A nanobody against an archaeal Nitrosopumilus output domain-containing protein

A leucine projected from a helix of the target into a cluster of framework and CDR3 side chains on the starting binder. Around it lay a nonpolar patch bordered by charged residues. The target was a Nitrosopumilus output domain-containing protein from Archaea, possibly a single domain of it, and the binder was a 117-residue nanobody. All structures and binding effects described here were computed rather than measured.

Target sequence: MIRYTNNDLLHKALVCLAIETALIEIGKPVYDKVLNDLFEKYHCYLTDCYEHPEYLNEVLRGLYGNSHEVIVKSIKKQLEEFSYKKPVERFLQAISQ

Starting nanobody: QVQLQESGGGLVEAGGSLRLSCLGSGLTFSSYIFGWFRQAPGKEREFVASISSSGGSTNYADSVKGRFTISRDNAKNTVYLQMSSLKPEDTAVYYCAGISRSNGDVWGQGTQVTVSS

Modelled complex:
């Protein structure tokens, strides 16, 4: 993963906000469970998922199996208007695998 | 065009509080997602907090969670950072920045926050 410049920090803020929004909209229990598993499995926080989208993907798959695609779709919807930005597009591709 | 101007920085004792403001001017403030960022001397700039265009969703770096609150007042074209329980490690230049659908990034000039022990 490319190290962040100052401009990349704004894209990180945007992506992290989208993840949080998507999880909370589905439900507080989903939000709490995802955050707990990120910490238990990878010792990381939601804000680390921009740099490690694979961690988010693995936690979602582990918790929800194929149904994790509903959550990924929600995150994509939060970010679709910004997908023309390269760092956002890369993040979206990474969580879609 | 959107322009951002921070204010409210200064010298404060550890454990104290400070409220930063970021005044936007431009076409459509309410369409922007905003964040606060900070840069300590000799360190890379880091994410502090972000807020959705409506103000309904927020996100925080772990180092400030529970101590800092981001908010916005779209009627006043202003984003705020309420800082509480300040520590010397919070000493930095604080920047606000925003992004909208069609525009590139916009950054403020920064405001210095110094937390003395």
């Amino acid at each position: 993963m490319i190290r962040y410049t100052n401009n990349d920090l704004l894209h990180k803020a945007l992506v992290c906000l989208a993840i949080e929004t998507a999880l909370i909209e589905i439900g507080k229990p989903v939000y709490d469970k995802v955050l707990n598993d990120l910490f238990e499995k990878y010792h990381c926080y939601l804000t680390d998922c921009y740099e490690h989208p694979e961690y988010l993907n693995e936690v979602l798959r582990g918790l929800y199996g194929n149904s994790h695609e509903v959550i990924v779709k929600s995150i994509k919807k939060q970010l679709e208007e910004f997908s023309y930005k390269k760092p956002v597009e890369r993040f979206l591709q990474a969580i879609s695998q | 065009q959107v322009q951002l101007q921070e204010s409210g920085g200064g010298l404060v004792e550890a454990g104290g509080s400070l409220r930063l403001s970021c005044l936007g001017s431009g076409l459509t403030f309410s369409s922007y997602i905003f964040g606060w960022f900070r840069q300590a001397p000799g360190k890379e700039r880091e994410f502090v907090a972000s807020i959705s265009s409506s103000g309904g969703s927020t996100n925080y770096a772990d180092s400030v969670k529970g101590r800092f609150t981001i908010s916005r007042d779209n009627a006043k074209n202003t984003v705020y950072l309420q800082m509480s329980s300040l520590k010397p490690e919070d000493t930095a230049v604080y920047y606000c920045a925003g992004i909208s659908r069609s525009n590139g990034d916009v950054w403020g000039q920064g405001t210095q926050v110094t937390v003395s022990s």

Numbering runs sequentially along each chain and follows no antibody scheme. The leucine, target L10, met binder F37, A97, I99 and D105. Target A13, L14, L17 and F82 extended the nonpolar patch, while target R3 and K85 formed salt bridges with binder E44 and D105, respectively. Each design was made from the running best, initially the starting nanobody, and compared with it.

The change S50→Y in CDR2 was predicted to render the binder far less sticky toward the target. The serine had only grazed target A13 and L17, and the tyrosine design could not be placed reliably. A bulky ring probably lacked room so close to the helix.

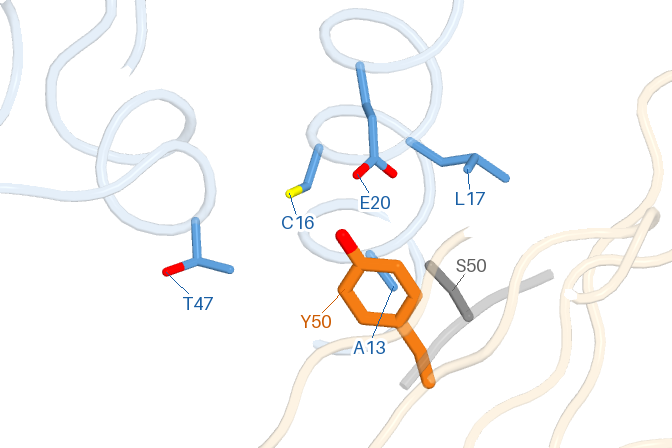
S50→Y near target A13, C16, L17, E20 and T47, with the old side chain gray, the new one orange and target residues blue. These views use one predicted model apiece and draw its polar contacts as dashes; the discussion ignores those that don't recur across predictions.

Engineered into the starting nanobody, S53→R tightened predicted binding. This CDR2 serine had made no consistent contact, whereas the arginine formed a salt bridge with target E81, and binder R101 stopped leaning on that glutamate. A long, positive side chain apparently suited an acidic partner beyond the reach of serine. This design became the running best.

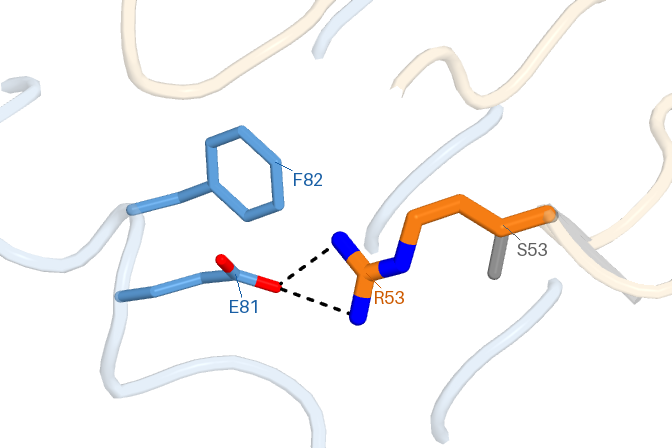
S53→R beside target E81 and F82.

Placed together in the running best, T58→R/I99→D were computed to be strongly unfavorable to binding. In CDR2, T58 had brushed target L17 and E20, and the arginine found no steady partner. In CDR3, I99 had rested on target L10, F82 and K85. The aspartate made hydrogen bonds to target H11 and Y84 and a salt bridge with K85, but left L10 and F82. The polar bonds probably did not repay the lost nonpolar contact, although neither change was tested alone.

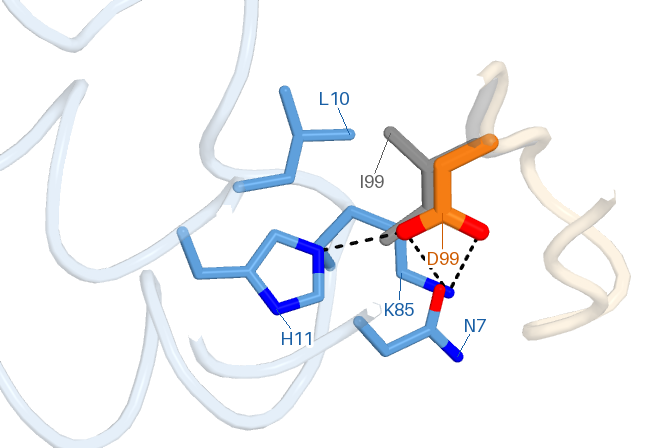
I99→D near target N7, L10, H11 and K85, with the old binder laid onto the new pose.

With G98→D, modelled binding was greatly diminished. This CDR3 glycine had lain just within reach of target L10, and its replacement gave no dependable complex. A charged side chain may have been hard to accommodate beside the leucine, or the loop may have needed the flexibility of glycine.

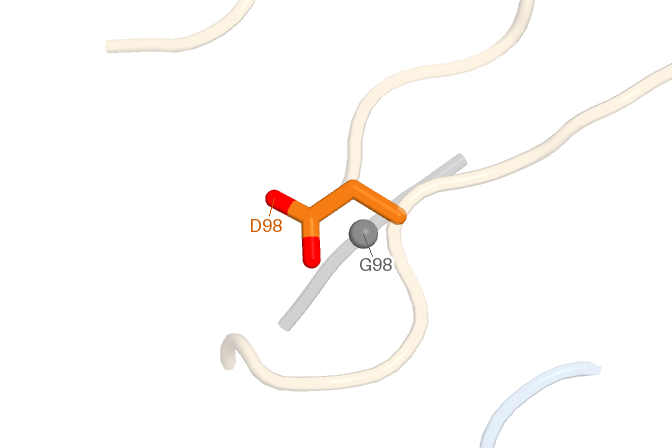
G98→D, with no target residue close enough to be drawn.

Introducing D105→N kept the predicted affinity about the same, and the change was not adopted. Like the aspartate, this CDR3 asparagine hydrogen-bonded to target N7 and lay against N7 and L10, but the salt bridge with target K85 disappeared. That charge pair seemingly contributed little, as is common for salt bridges exposed to water.

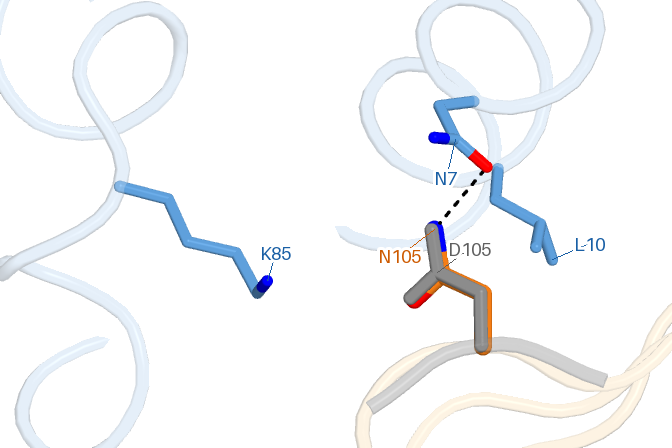
D105→N beside target N7, L10 and K85.

The change A97→V made the binder much less sticky in the prediction. At the base of CDR3, the alanine had sat directly against target L10. Valine left the binding arrangement uncertain, suggesting that even two extra methyl groups exceeded the available space.

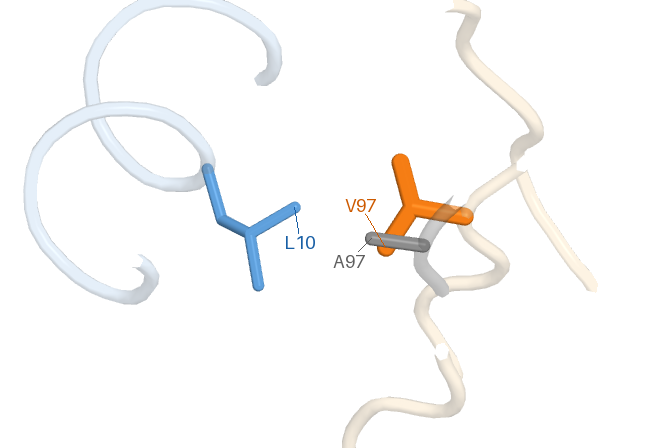
A97→V beside target L10.

Built into CDR2, S57→F roughly preserved computed binding. The serine had touched and hydrogen-bonded to target T21, while the phenylalanine spread across target T21, I24 and E25. The broader contact may have just offset the lost hydrogen bond. The running best kept its serine.

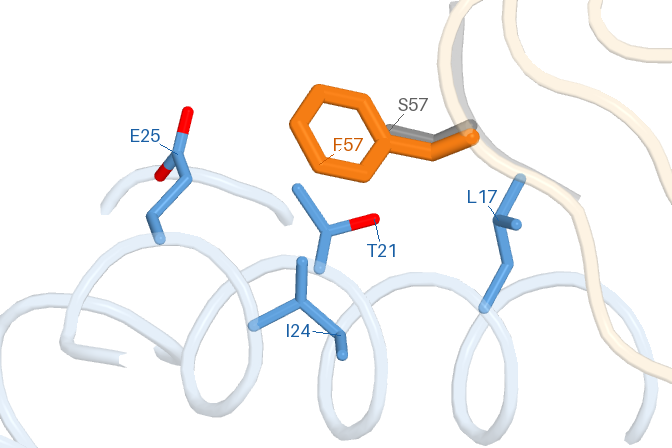
S57→F near target L17, T21, I24 and E25.

When S50→Y was placed in the binder that now carried R53, it was predicted to be highly unfavorable. In this background the serine nestled against target A13 and hydrogen-bonded to its backbone. The tyrosine met target L17 instead, while binder F47 lost target T47 and binder S57 lost target T21. The ring appeared to wedge neighboring parts of the interface apart.

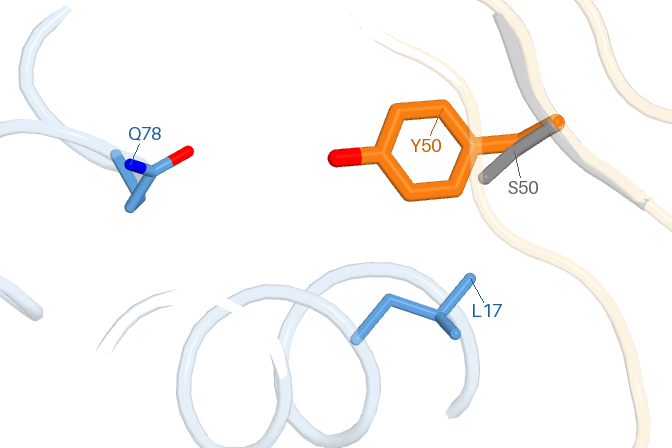
S50→Y near target L17 and Q78, with the old binder laid onto the new pose.

With A97→N, expected binding fell sharply. No trustworthy arrangement emerged to show what replaced the alanine's contact with target L10. Asparagine is both larger and more polar, but the earlier valine result suggested that size alone could be enough.

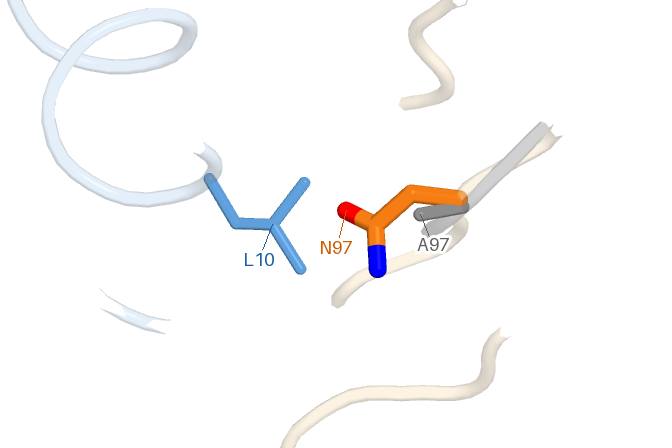
A97→N beside target L10, with the variant laid onto the earlier design's pose.

Introducing S50→R greatly lowered the predicted affinity. The arginine retained the hydrogen bond to the backbone of target A13 and added contacts with target C16 and L17. However, binder F37, F47 and S57 lost their packing against target A13, T47 and T21, respectively. As with tyrosine, a large residue seemed to gain its own contacts at its neighbors' expense.

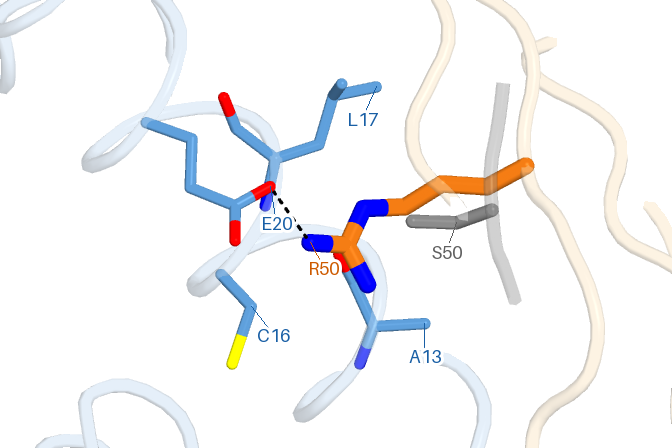
S50→R beside target A13, C16, L17 and E20.

The pair S50→Y/I51→K was computed to leave the binder far less sticky. It removed the serine bonded to target A13 and a CDR2 isoleucine that skimmed target L17, and no reliable complex resulted. Since the tyrosine had been damaging alone, the lysine's part could not be judged.

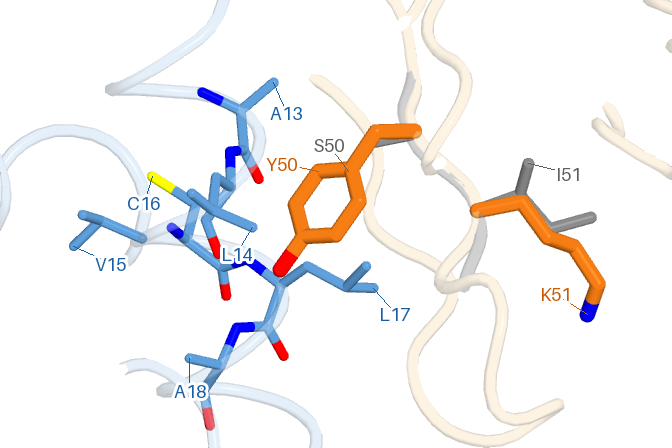
S50→Y/I51→K near target residues A13 through A18, with the variant laid onto the earlier design's pose.

Engineered into the running best, R53→N loosened predicted binding. The salt bridge with target E81 vanished, and the shorter, neutral asparagine made no lasting contact. Binder R101 returned to E81, but binder S50, S57 and N59 each lost an interaction, suggesting that the arginine also helped to seat CDR2.

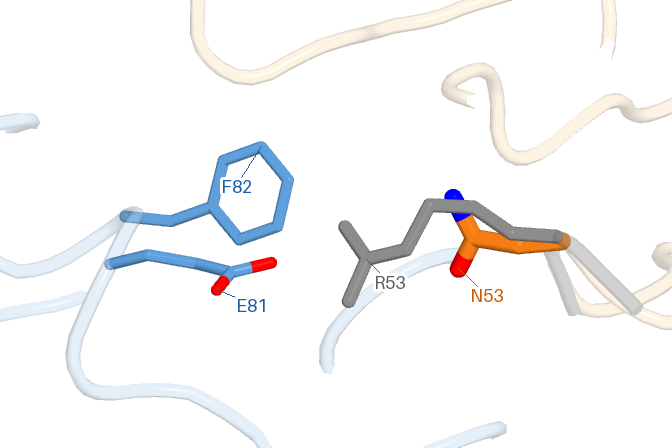
R53→N beside target E81 and F82.

In the same background, A97→W was modelled as very unfavorable to binding. The largest side chain replaced a methyl group that had fitted against target L10, and the binder found no well-defined position. This agreed with a tight limit on size.

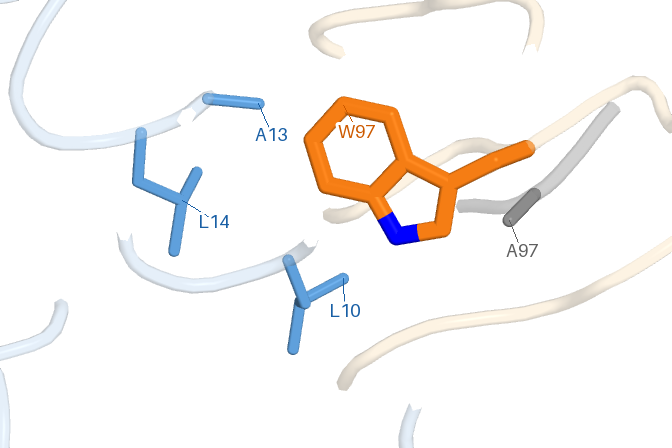
A97→W near target L10, A13 and L14.

With R53→L, computed binding was diminished. Leucine could not pair with target E81 and found no other partner. CDR3 picked up contacts with target L14, E81 and Y84, but binder S50 left target A13 and binder N59 left target C16. Polar and nonpolar replacements had now both fallen short, pointing to the charge and reach of arginine.

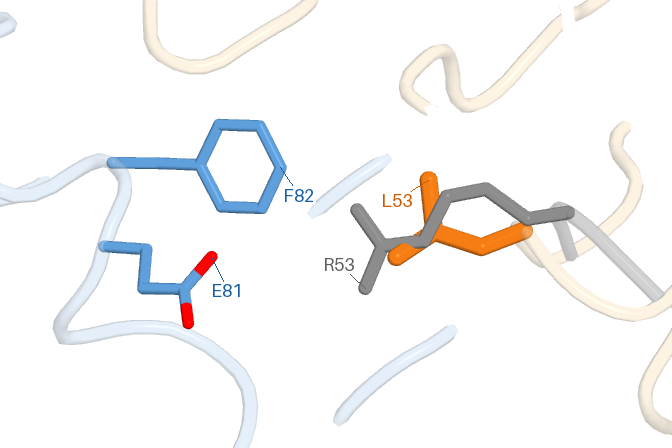
R53→L beside target E81 and F82.

Introducing F34→M/S102→T raised the predicted affinity. Neither position 34 in CDR1 nor position 102 in CDR3 touched the target consistently before or after, so the contacts did not explain the gain, and neither change could be credited alone. Both joined R53 in the running best.

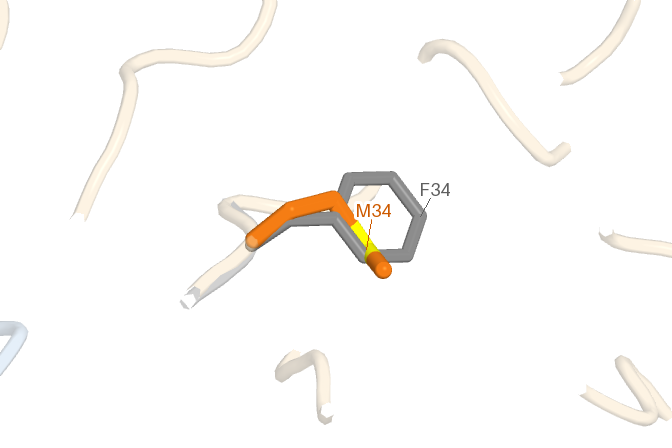
F34→M, with no target residue close enough to be drawn.

The change I33→L in CDR1 was predicted to render the binder much less sticky. The isoleucine had rested against target F82, whereas leucine turned to target L14 and L17, and binder N59 lost its hydrogen bond to target E20. Because the two side chains are isomers, the difference probably lay in where they branch and which surface they could fit.

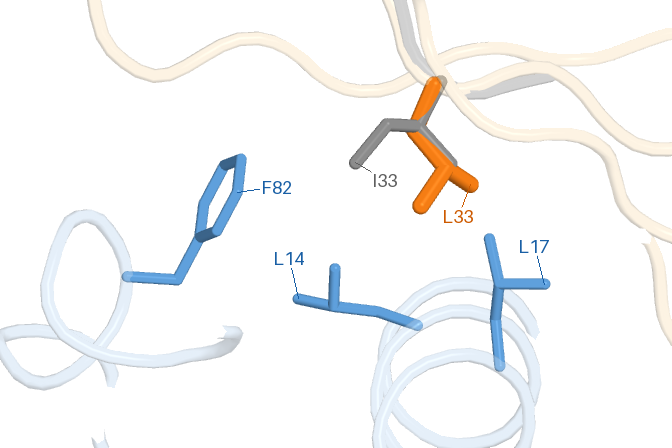
I33→L among target L14, L17 and F82.

Built into the running best, R53→F/T58→S weakened modelled binding. The phenylalanine exchanged the salt bridge with target E81 for contact with target F82, while binder I33 shifted from F82 to target L17. Binder R101 took over the bridge to E81, apparently without making up the loss. Position 58 still only brushed target L17 and E20. The earlier replacements made loss of R53 the likelier cause, though this pair did not isolate it.

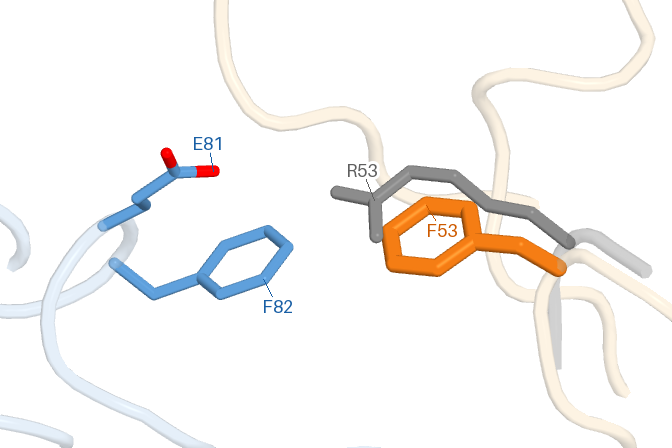
R53→F beside target E81 and F82.

When placed in CDR3, N103→E was predicted to be favorable to binding. Neither side chain held a steady contact with the target, so the reason remained unclear. The change was carried into the running best.

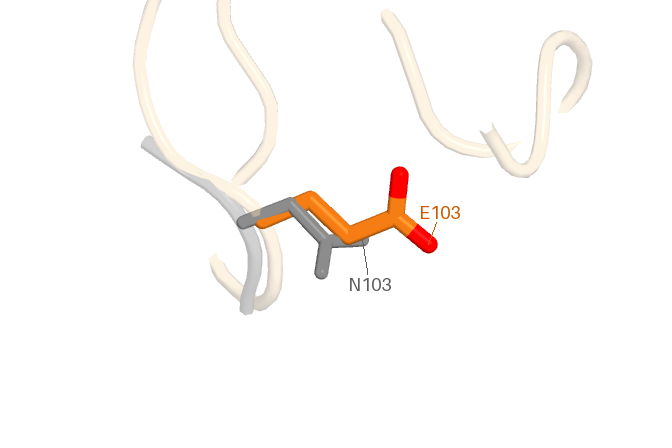
N103→E, with no target residue close enough to be drawn.

With I33→L repeated in the binder carrying E103, predicted binding was diminished. Leucine again traded target F82 for L14 and L17. The penalty was smaller than before, but the same exchange in both backgrounds suggested a preference for the shape of isoleucine, which was retained.

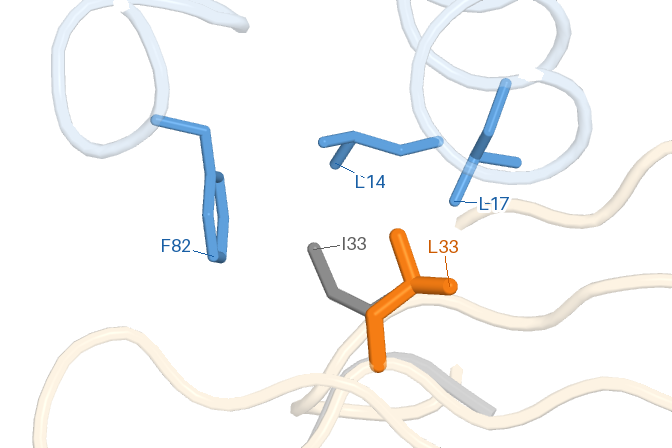
I33→L among target L14, L17 and F82.

The best design overall carried F34→M/S53→R/S102→T/N103→E. It was predicted to bind far better than the starting nanobody, and its interface was modelled with confidence.

Final nanobody: QVQLQESGGGLVEAGGSLRLSCLGSGLTFSSYIMGWFRQAPGKEREFVASISRSGGSTNYADSVKGRFTISRDNAKNTVYLQMSSLKPEDTAVYYCAGISRTEGDVWGQGTQVTVSS

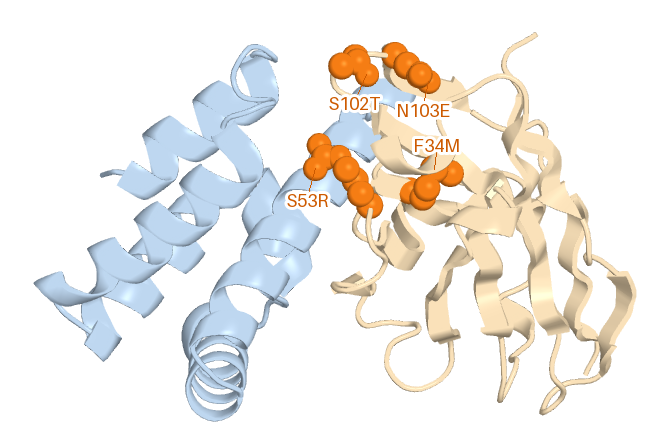
The whole final complex, with the target pale blue, the binder pale orange and the side chains that differ from the start as orange spheres.

The predictions favored a binder that fitted closely over the target's nonpolar patch. Binder F37, A97, D105 and W107 surrounded target L10, binder F37, F47 and S50 covered target A13, and binder I33, I99 and R101 met target F82. Polar links completed the interface, joining binder E44 to target R3, R53 to E81, S57 to T21, N59 to E20 and K65 to Y31. The framework residues, N59 and R101 were never varied, so their importance was suggested only by their contacts.

Among the binder positions tested, the predictions favored small residues near the helix (S50, A97 and G98), isoleucine at 33, probably a nonpolar residue at 99, and a long, positive side chain at 53 to reach target E81. They also favored M34 with T102, and E103, for reasons the contacts did not reveal, and they tolerated phenylalanine at 57 and asparagine at 105. The changes to avoid were added bulk at 50 or 97, aspartate at 98 and probably 99, leucine at 33, and an uncharged residue at 53.